# Shaping a nanobody against a bacterial ABM domain protein

The surface this nanobody covers is made mainly of two helical stretches and the loops that follow them. One stretch offers acidic side chains beside a leucine, and the other mixes hydrophobic residues with polar amides. The target is a bacterial ABM domain-containing protein.

Target sequence: MRIIRVSYTVQQDYVDTNKRNIEKVMNDLRELNHPGMKYASFLEPDGKTFMHFAMYPDEQTLQILNNLPSFITFRKALKESMPEVPPKSVDLSLVASAYELWPGLKID

Starting nanobody: QVQLQESGGGLVQAGGSLRLSCAASGSIAGFKFITWYRQAPGKQREWVATMFGNGVVVYASSVEGRFTLSRDNAKNTVYLQMNSLKPEDTAVYYCNLIQRGVQYWGQGTQVTVSS

Backbone model:
């Protein structure tokens, strides 16, 4: 199980571009429809700080995202945009869940 | 509209090999995703491997190093080479293609691995 939170702050003039790039990634993930992929992007009240939250049942599910061409393009474009606060990735440990995250999989 | 047909399944002893084919009725040169899934009786469908449009392949941990996904664009055919087969690889194998926003499925081919 891999659980990852990423936070970063973009320049104001990059906000709409970042949203469009995220939508391309999400469209590709919806089309792929991998059963273990749980990935969402959120915007903080300042309108320019993004938080991405992802849960993967295994490392191989994470590698799908890392090799997705739209995700590679998104990450490169974000780096080139010179974000006000660079992306910071945090690995999380599951404490508890009120519901089954992946039906038919064990939760440790 | 593309139709997919899997073939190459059968009965094989543990340690043996099979090569599955997924023949498409049209061009696959512009594919976005090519995916193999498998489903054993009484179990949920399991993701096996995905090829992306740039040719990179990601495999499930259960098959990595034993299975190889490839394609032949001239024949519009996708292959799954399965080596070092185990009884737990017994399943119906399904080919899936995403192309131009449309999803296509084959009917599946049975693979049975005896101990």
């Amino acid at each position: 199980m891999r659980i990852i939170r990423v936070s970063y702050t973009v320049q104001q003039d990059y906000v709409d571009t970042n949203k469009r790039n995220i939508e391309k990634v999400m469209n590709d993930l919806r089309e792929l429809n991998h059963p273990g992929m749980k990935y969402a992007s959120f915007l903080e009240p300042d309108g320019k700080t993004f938080m991405h939250f992802a849960m993967y049942p295994d490392e191989q599910t994470l590698q799908i995202l890392n090799n997705l061409p739209s995700f590679i393009t998104f990450r490169k474009a974000l780096k080139e945009s010179m974000p006000e606060v660079p992306p910071k990735s945090v690995d999380l440990s599951l404490v508890a869940s009120a519901y089954e995250l992946w039906p038919g999989l064990k939760i440790d | 509209q593309v139709q997919l047909q899997e073939s190459g399944g059968g009965l094989v002893q543990a340690g043996g090999s099979l090569r599955l084919s997924c023949a498409a009725s049209g061009s696959i040169a512009g594919f976005k995703f090519i995916t193999w899934y498998r489903q054993a009786p009484g179990k949920q469908r399991e993701w096996v491997a995905t090829m992306f449009g740039n040719g990179v392949v990601v495999y499930a941990s259960s098959v990595e190093g034993r299975f190889t996904l490839s394609r032949d664009n001239a024949k519009n055919t996708v292959y799954l080479q399965m080596n070092s087969l185990k009884p737990e690889d017994t399943a119906v194998y399904y080919c899936n293609l995403i192309q131009r926003g449309v999803q296509y499925w084959g009917q599946g081919t049975q693979v049975t691995v005896s101990s």

All structures and effects on binding here are computed, not measured, and may be mistaken. Residues are numbered sequentially along each chain, not by an antibody scheme.

At the start, the binder's CDR1 places Lys32 in salt bridges with target Asp28 and Glu31, and Phe33 against target Asp28, Leu32 and Leu68. Phe52, Val56 and Val58 of CDR2 cover the target from Gln63 to Pro69, while Ile98 of CDR3 meets target Glu31. In the framework, Trp47 rests on target His34 and Ile64, and Glu64 hydrogen-bonds to target Gln60.

Every replacement is made in the binder, and each variant is compared with the working design, the best so far.

## The acidic patch and neighboring leucines

The first variant has asparagine in place of Lys32, serine in place of Thr50, glycine in place of Phe52 and isoleucine in place of Val58. It ranks far worse, and no reliable complex emerges. Losing both the salt bridges and the ring that covers target Ile64, Asn67, Leu68 and Pro69 is a plausible cause, though the four replacements cannot be separated.

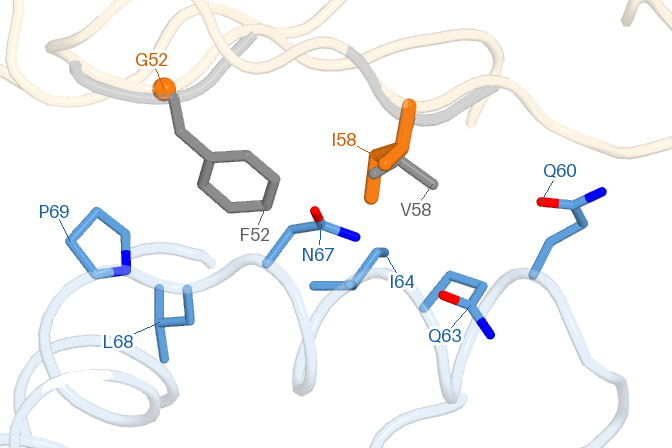
Isoleucine 58 and glycine 52, laid onto the earlier pose, near target Ile64, Asn67 and Leu68, with old side chains gray, new ones orange and target residues blue. The close-ups each come from a single predicted structure, whose polar contacts are dashed; the text follows the consensus of the predictions, so the two can differ.

Histidine in place of Thr50, with tryptophan in place of Ile98, is predicted to bind worse. Threonine only grazes target Leu32, whereas histidine lies against Leu32, His34 and Ile64. The tryptophan adds a hydrogen bond to target Glu31, and binder Trp47 gains one to target His34. These gains do not explain the decline.

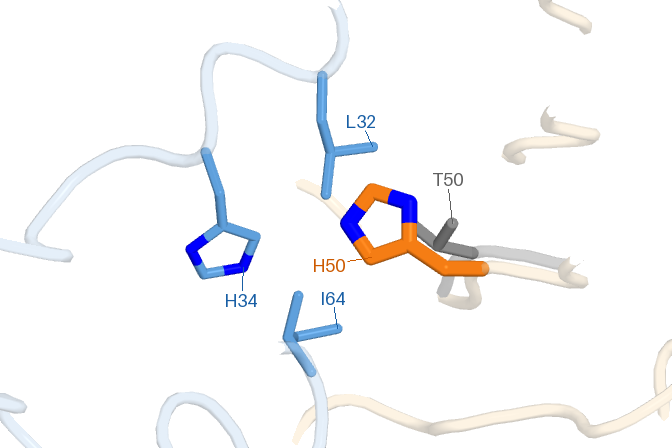
Histidine in place of Thr50, beside target Leu32, His34 and Ile64.

Valine in place of Phe33 is expected to hurt greatly, leaving the binder without a dependable placement. Phenylalanine spans target Asp28, Leu32 and Leu68, linking the two stretches. Valine is also hydrophobic but much shorter, so reach and shape probably matter here.

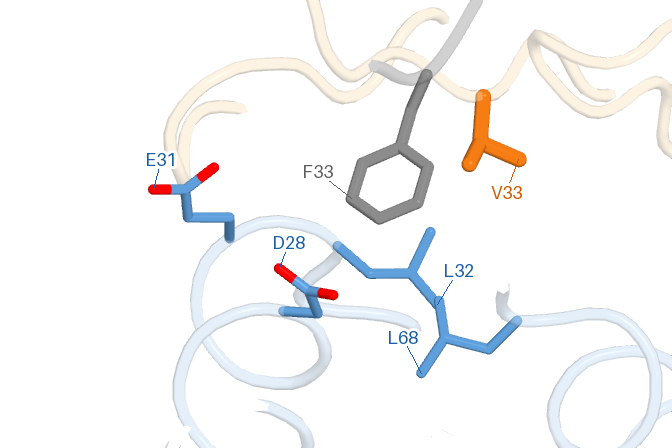
Valine in place of Phe33, with target Asp28, Glu31, Leu32 and Leu68.

With histidine in place of Lys32 and threonine in place of Val58, the variant ranks far worse, and its position is uncertain. Histidine is mostly neutral and a poor substitute for lysine between two carboxylates. Threonine brings a hydroxyl to where valine meets target Gln63, Ile64 and Asn67. Either could contribute.

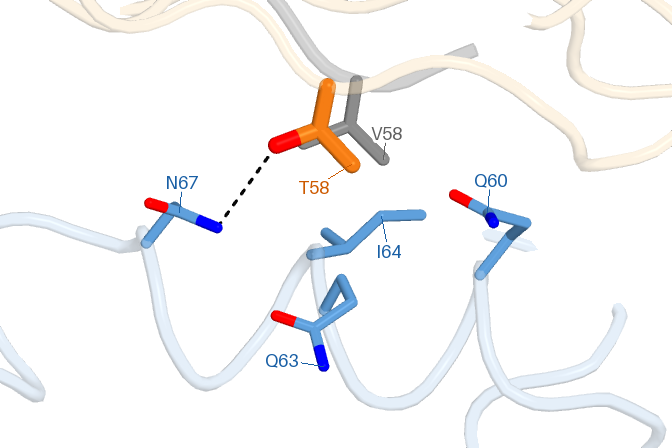
Threonine in place of Val58, near target Gln60, Gln63, Ile64 and Asn67.

Arginine in place of Lys32 is predicted to bind worse, although it keeps the salt bridges to target Asp28 and Glu31. Charge alone is therefore not enough; the broad guanidinium group may fit less comfortably than lysine's compact tip.

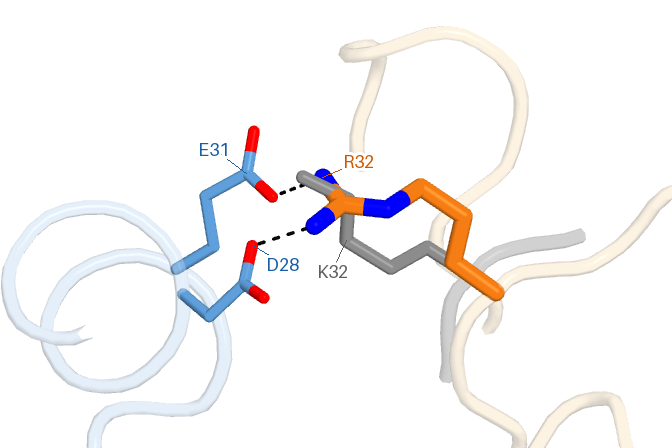
Arginine in place of Lys32, facing target Asp28 and Glu31.

## CDR2 and the stretch from target Gln60 to Pro69

Serine in place of Gly53 ranks better. Glycine has no lasting contact with the target, and serine just brushes target Pro69. So light a touch explains little, but serine is less flexible and may steady the loop beside binder Phe52. Ser53 joins the working design.

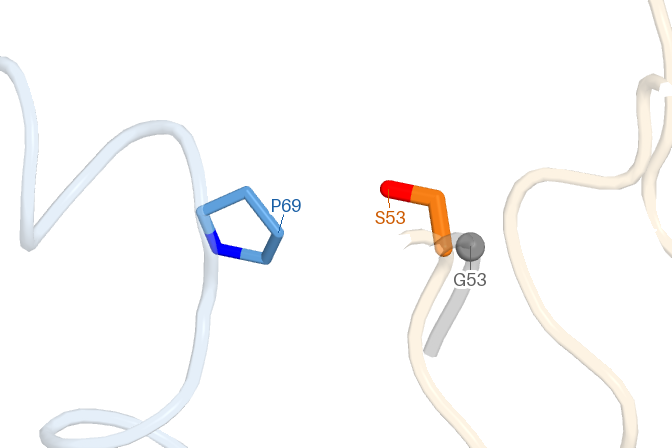
Serine in place of Gly53, near target Pro69.

Tyrosine in place of Asn54, together with aspartate in place of Val56, is expected to hurt badly. Tyrosine settles against target Pro69, which asparagine only skims, but binder Phe52 loses that proline. Aspartate keeps little of valine's contact with target Asn67, although binder Val58 now reaches target Gln60. The cost may lie in disturbing Phe52 or in bringing a charge to the interface without a partner.

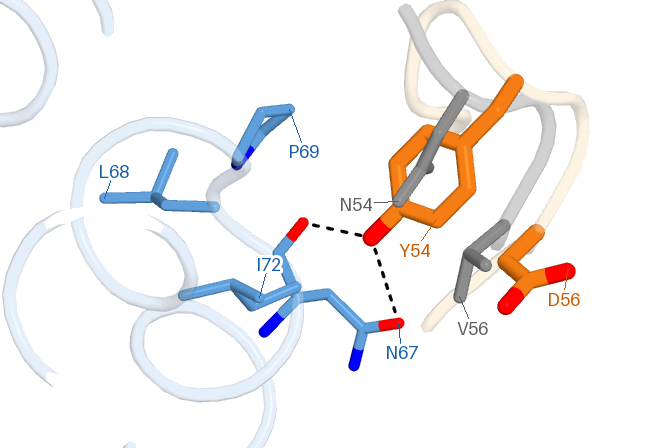
Tyrosine 54 and aspartate 56, with target Asn67, Leu68, Pro69 and Ile72.

A variant with leucine in place of Val58 ranks worse. Both side chains meet target Gln63, Ile64 and Asn67, so the contacts offer no clear reason.

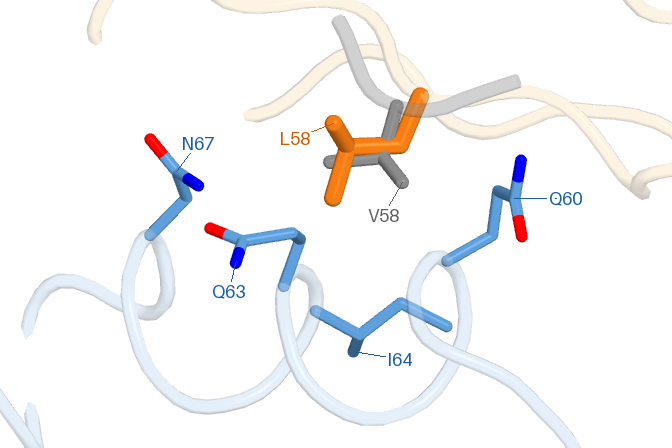
Leucine in place of Val58, beside target Gln63, Ile64 and Asn67.

Leucine in place of Phe33 and lysine in place of Phe52 give far worse predicted binding, with no trustworthy arrangement of the chains. Both rings that cover target Leu68 are gone, and a charge enters a largely hydrophobic site. The result fits a need for aromatic surface without showing which loss matters more.

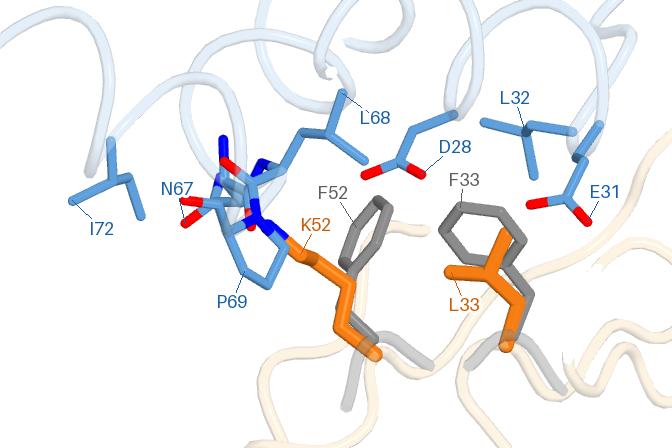
Leucine 33 and lysine 52, laid onto the earlier pose, with target residues including Leu32, Leu68 and Pro69.

The next variant carries glycine in place of Asn54, isoleucine in place of both Val57 and Val58, and arginine in place of Gln99. It ranks worse. Binder Ile58 adds target Gln60 to valine's contacts, while positions 57 and 99 stay clear of the target. Glycine gives up asparagine's faint contacts, and binder Phe52 loses target Pro69, perhaps because the loop shifts.

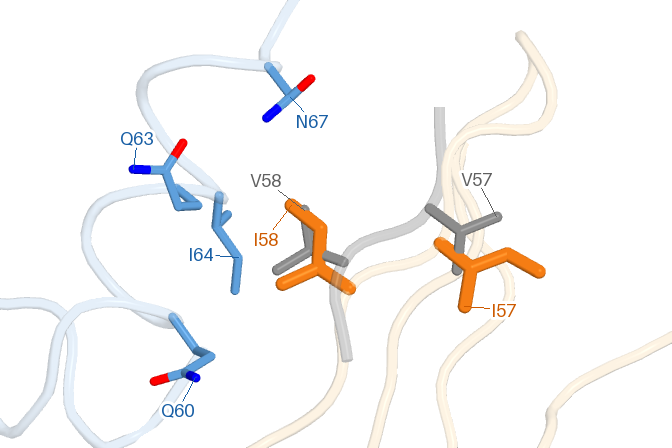
Isoleucine in place of Val57 and Val58, with target Gln60, Gln63, Ile64 and Asn67.

## CDR1 and CDR3 around target Glu31

Histidine in place of Lys32, paired with alanine in place of Asn54, ranks far worse and yields no convincing complex. Asparagine only skirts target Asn67, Pro69 and Ile72, so the loss of lysine's salt bridges is the likelier cause.

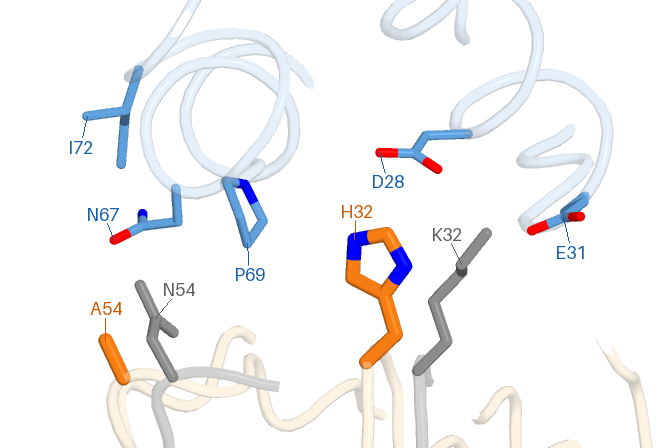
Histidine 32 and alanine 54, with target Asp28, Glu31, Asn67, Pro69 and Ile72.

Predicted binding is far worse with serine in place of Lys32 and isoleucine in place of Val58. Short, neutral serine forms no salt bridge and scarcely reaches target Glu31. Isoleucine keeps valine's partners, binder Trp47 gains target Gln60, and binder Phe52 loses target Pro69. The missing charge is again the main suspect.

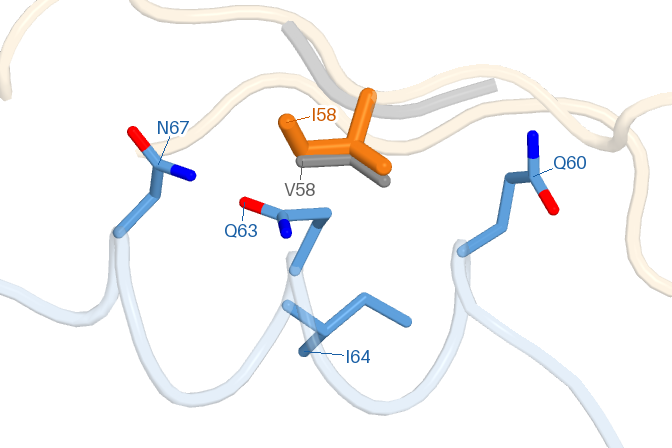
Isoleucine in place of Val58, near target Gln60, Gln63, Ile64 and Asn67.

Another variant combines aspartate in place of Lys32, serine in place of Thr35, tryptophan in place of Ile98 and arginine in place of Gly101. It is expected to hurt severely, and the binder finds no settled position. Aspartate should repel target Asp28 and Glu31, though the other replacements, all at positions touching target Glu31 or Leu32, may contribute.

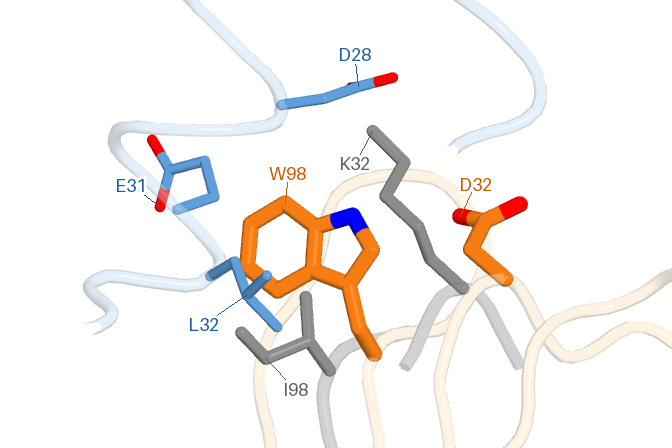
Aspartate 32 and tryptophan 98, with target Asp28, Glu31 and Leu32.

## The framework face and the loop at target Asn33

Serine in place of Ala29, leucine in place of both Ile34 and Val58, and valine in place of Ile98 together rank better. Binder positions 29 and 34 make no lasting target contact, Val98 still meets target Glu31, and Leu58 keeps target Gln63 and Ile64 but not Asn67.

Elsewhere, binder Tyr37 and Arg45 gain hydrogen bonds to the backbone of target Asn33, and Tyr37 lies against target Pro35. Binder Phe33 leaves target Asp28, and Phe52 leaves target Leu68 and Pro69. The nanobody seems to reseat toward its framework. Leucine 58 ranked worse alone, so its effect may depend on its companions, or they may outweigh it. All four enter the working design.

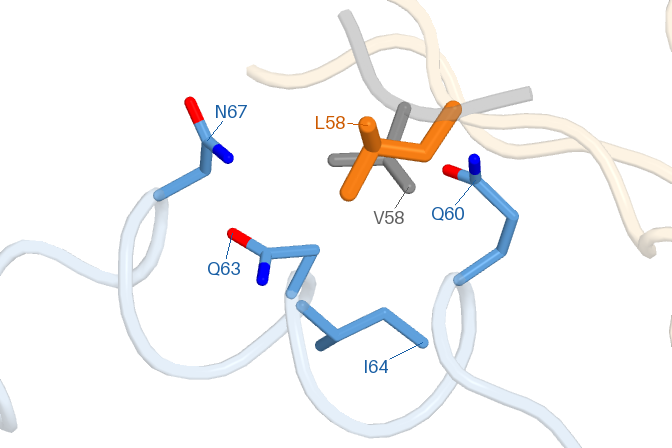
Leucine in place of Val58, with target Gln60, Gln63, Ile64 and Asn67.

Histidine in place of Phe33 with methionine in place of Phe52 is predicted to bind far worse, and no clear binding geometry remains. In the working design, the first ring covers target Glu31, Leu32 and Leu68, and the second Ile64 and Asn67. A smaller polar ring and a flexible chain apparently cannot replace the pair.

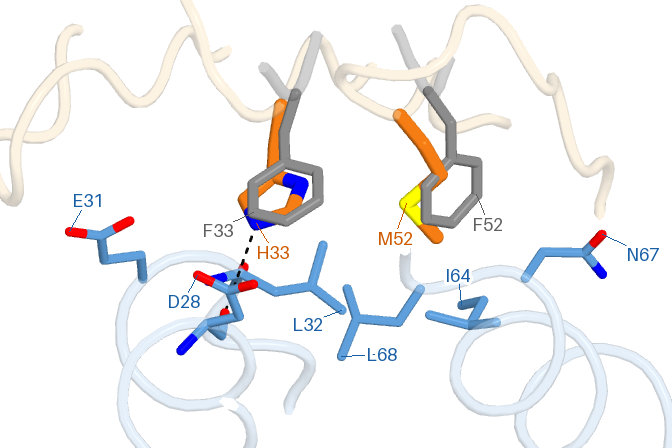
Histidine 33 and methionine 52, with target residues including Leu32, Ile64, Asn67 and Leu68.

Arginine in place of both Thr35 and Tyr59 ranks far worse. Where the old residues make only glancing contact, Arg35 hydrogen-bonds to the backbone of target Leu32, and the backbone of Arg59 bonds to target Gln60. Binder Phe52 also regains target Leu68 and Pro69. However, binder Tyr37 loses its backbone bonds to target Leu32 and Asn33 and its contact with Pro35, suggesting that bulky Arg35 displaces it.

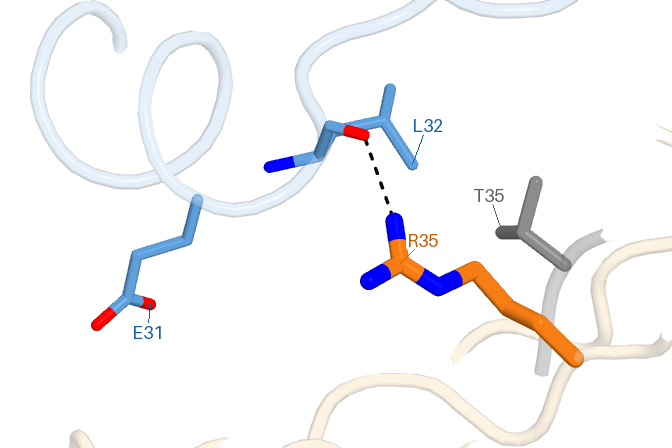
Arginine in place of Thr35, beside target Glu31 and Leu32.

Serine in place of Tyr59, with glycine in place of Gln103, is expected to help. The backbone of Ser59 hydrogen-bonds to target Gln60, while glycine surrenders glutamine's bonds to the backbone of target Arg30 and Glu31. The preceding variant also bonds to Gln60, so that bond alone does not ensure a gain; smaller side chains may let the surfaces settle together. Both replacements are carried forward.

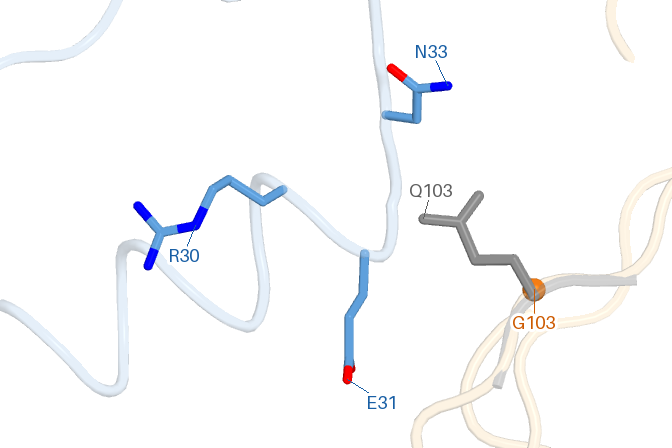
Glycine in place of Gln103, near target Arg30, Glu31 and Asn33.

With histidine in place of Asn54 and valine in place of Asn96, the variant ranks worse. Histidine makes fuller contact with target Asn67, while valine loses asparagine's slight touch on target Leu32. These small shifts leave the result unexplained.

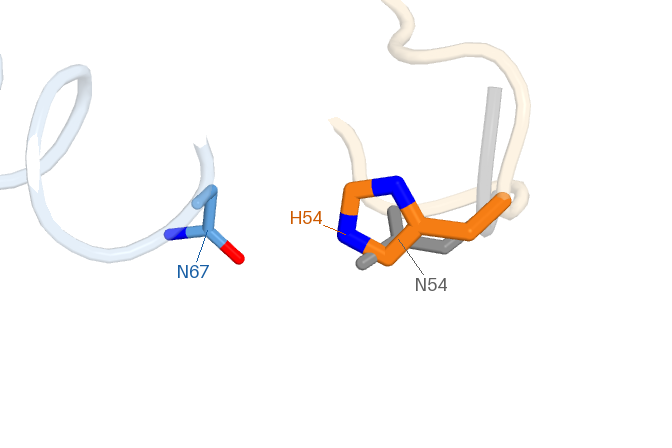
Histidine in place of Asn54, beside target Asn67.

## The whole interface

The best design overall carries Ser29, Leu34, Ser53, Leu58, Ser59, Val98 and Gly103. It ranks far better than the start, and its interface is predicted with confidence.

Final nanobody: QVQLQESGGGLVQAGGSLRLSCAASGSISGFKFLTWYRQAPGKQREWVATMFSNGVVLSASSVEGRFTLSRDNAKNTVYLQMNSLKPEDTAVYYCNLVQRGVGYWGQGTQVTVSS

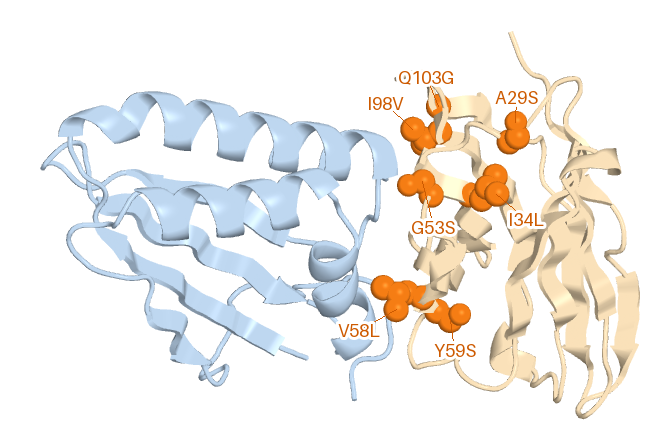
The final complex, with the target pale blue, the binder pale orange and side chains that differ from the start as orange spheres.

The predictions favor lysine at binder position 32, opposite target Asp28 and Glu31, and phenylalanine at 33, over target Leu32 and Leu68. Single replacements support both choices. Phe52 against target Ile64 and Asn67 also appears important, though it is never changed alone. Modest aliphatic side chains suit binder positions 56, 58 and 98, and serine is preferred to glycine at 53.

The framework completes the modelled interface. Binder Tyr37 bonds to the backbone of target Leu32 and Asn33, and Trp47 covers target His34, Gln60 and Ile64. Binder Ser59 and Glu64 bond to target Gln60, and Ser61 to target Asp58, while binder Lys43 and Glu46 rest against target Gly104 and Leu105.

The predictions argue against removing or reversing the charge at binder position 32 and against giving up either phenylalanine. Less firmly, they discourage aspartate at 56 and bulky additions at 35, 50, 54 or 98, where extra contacts do not bring a better ranking.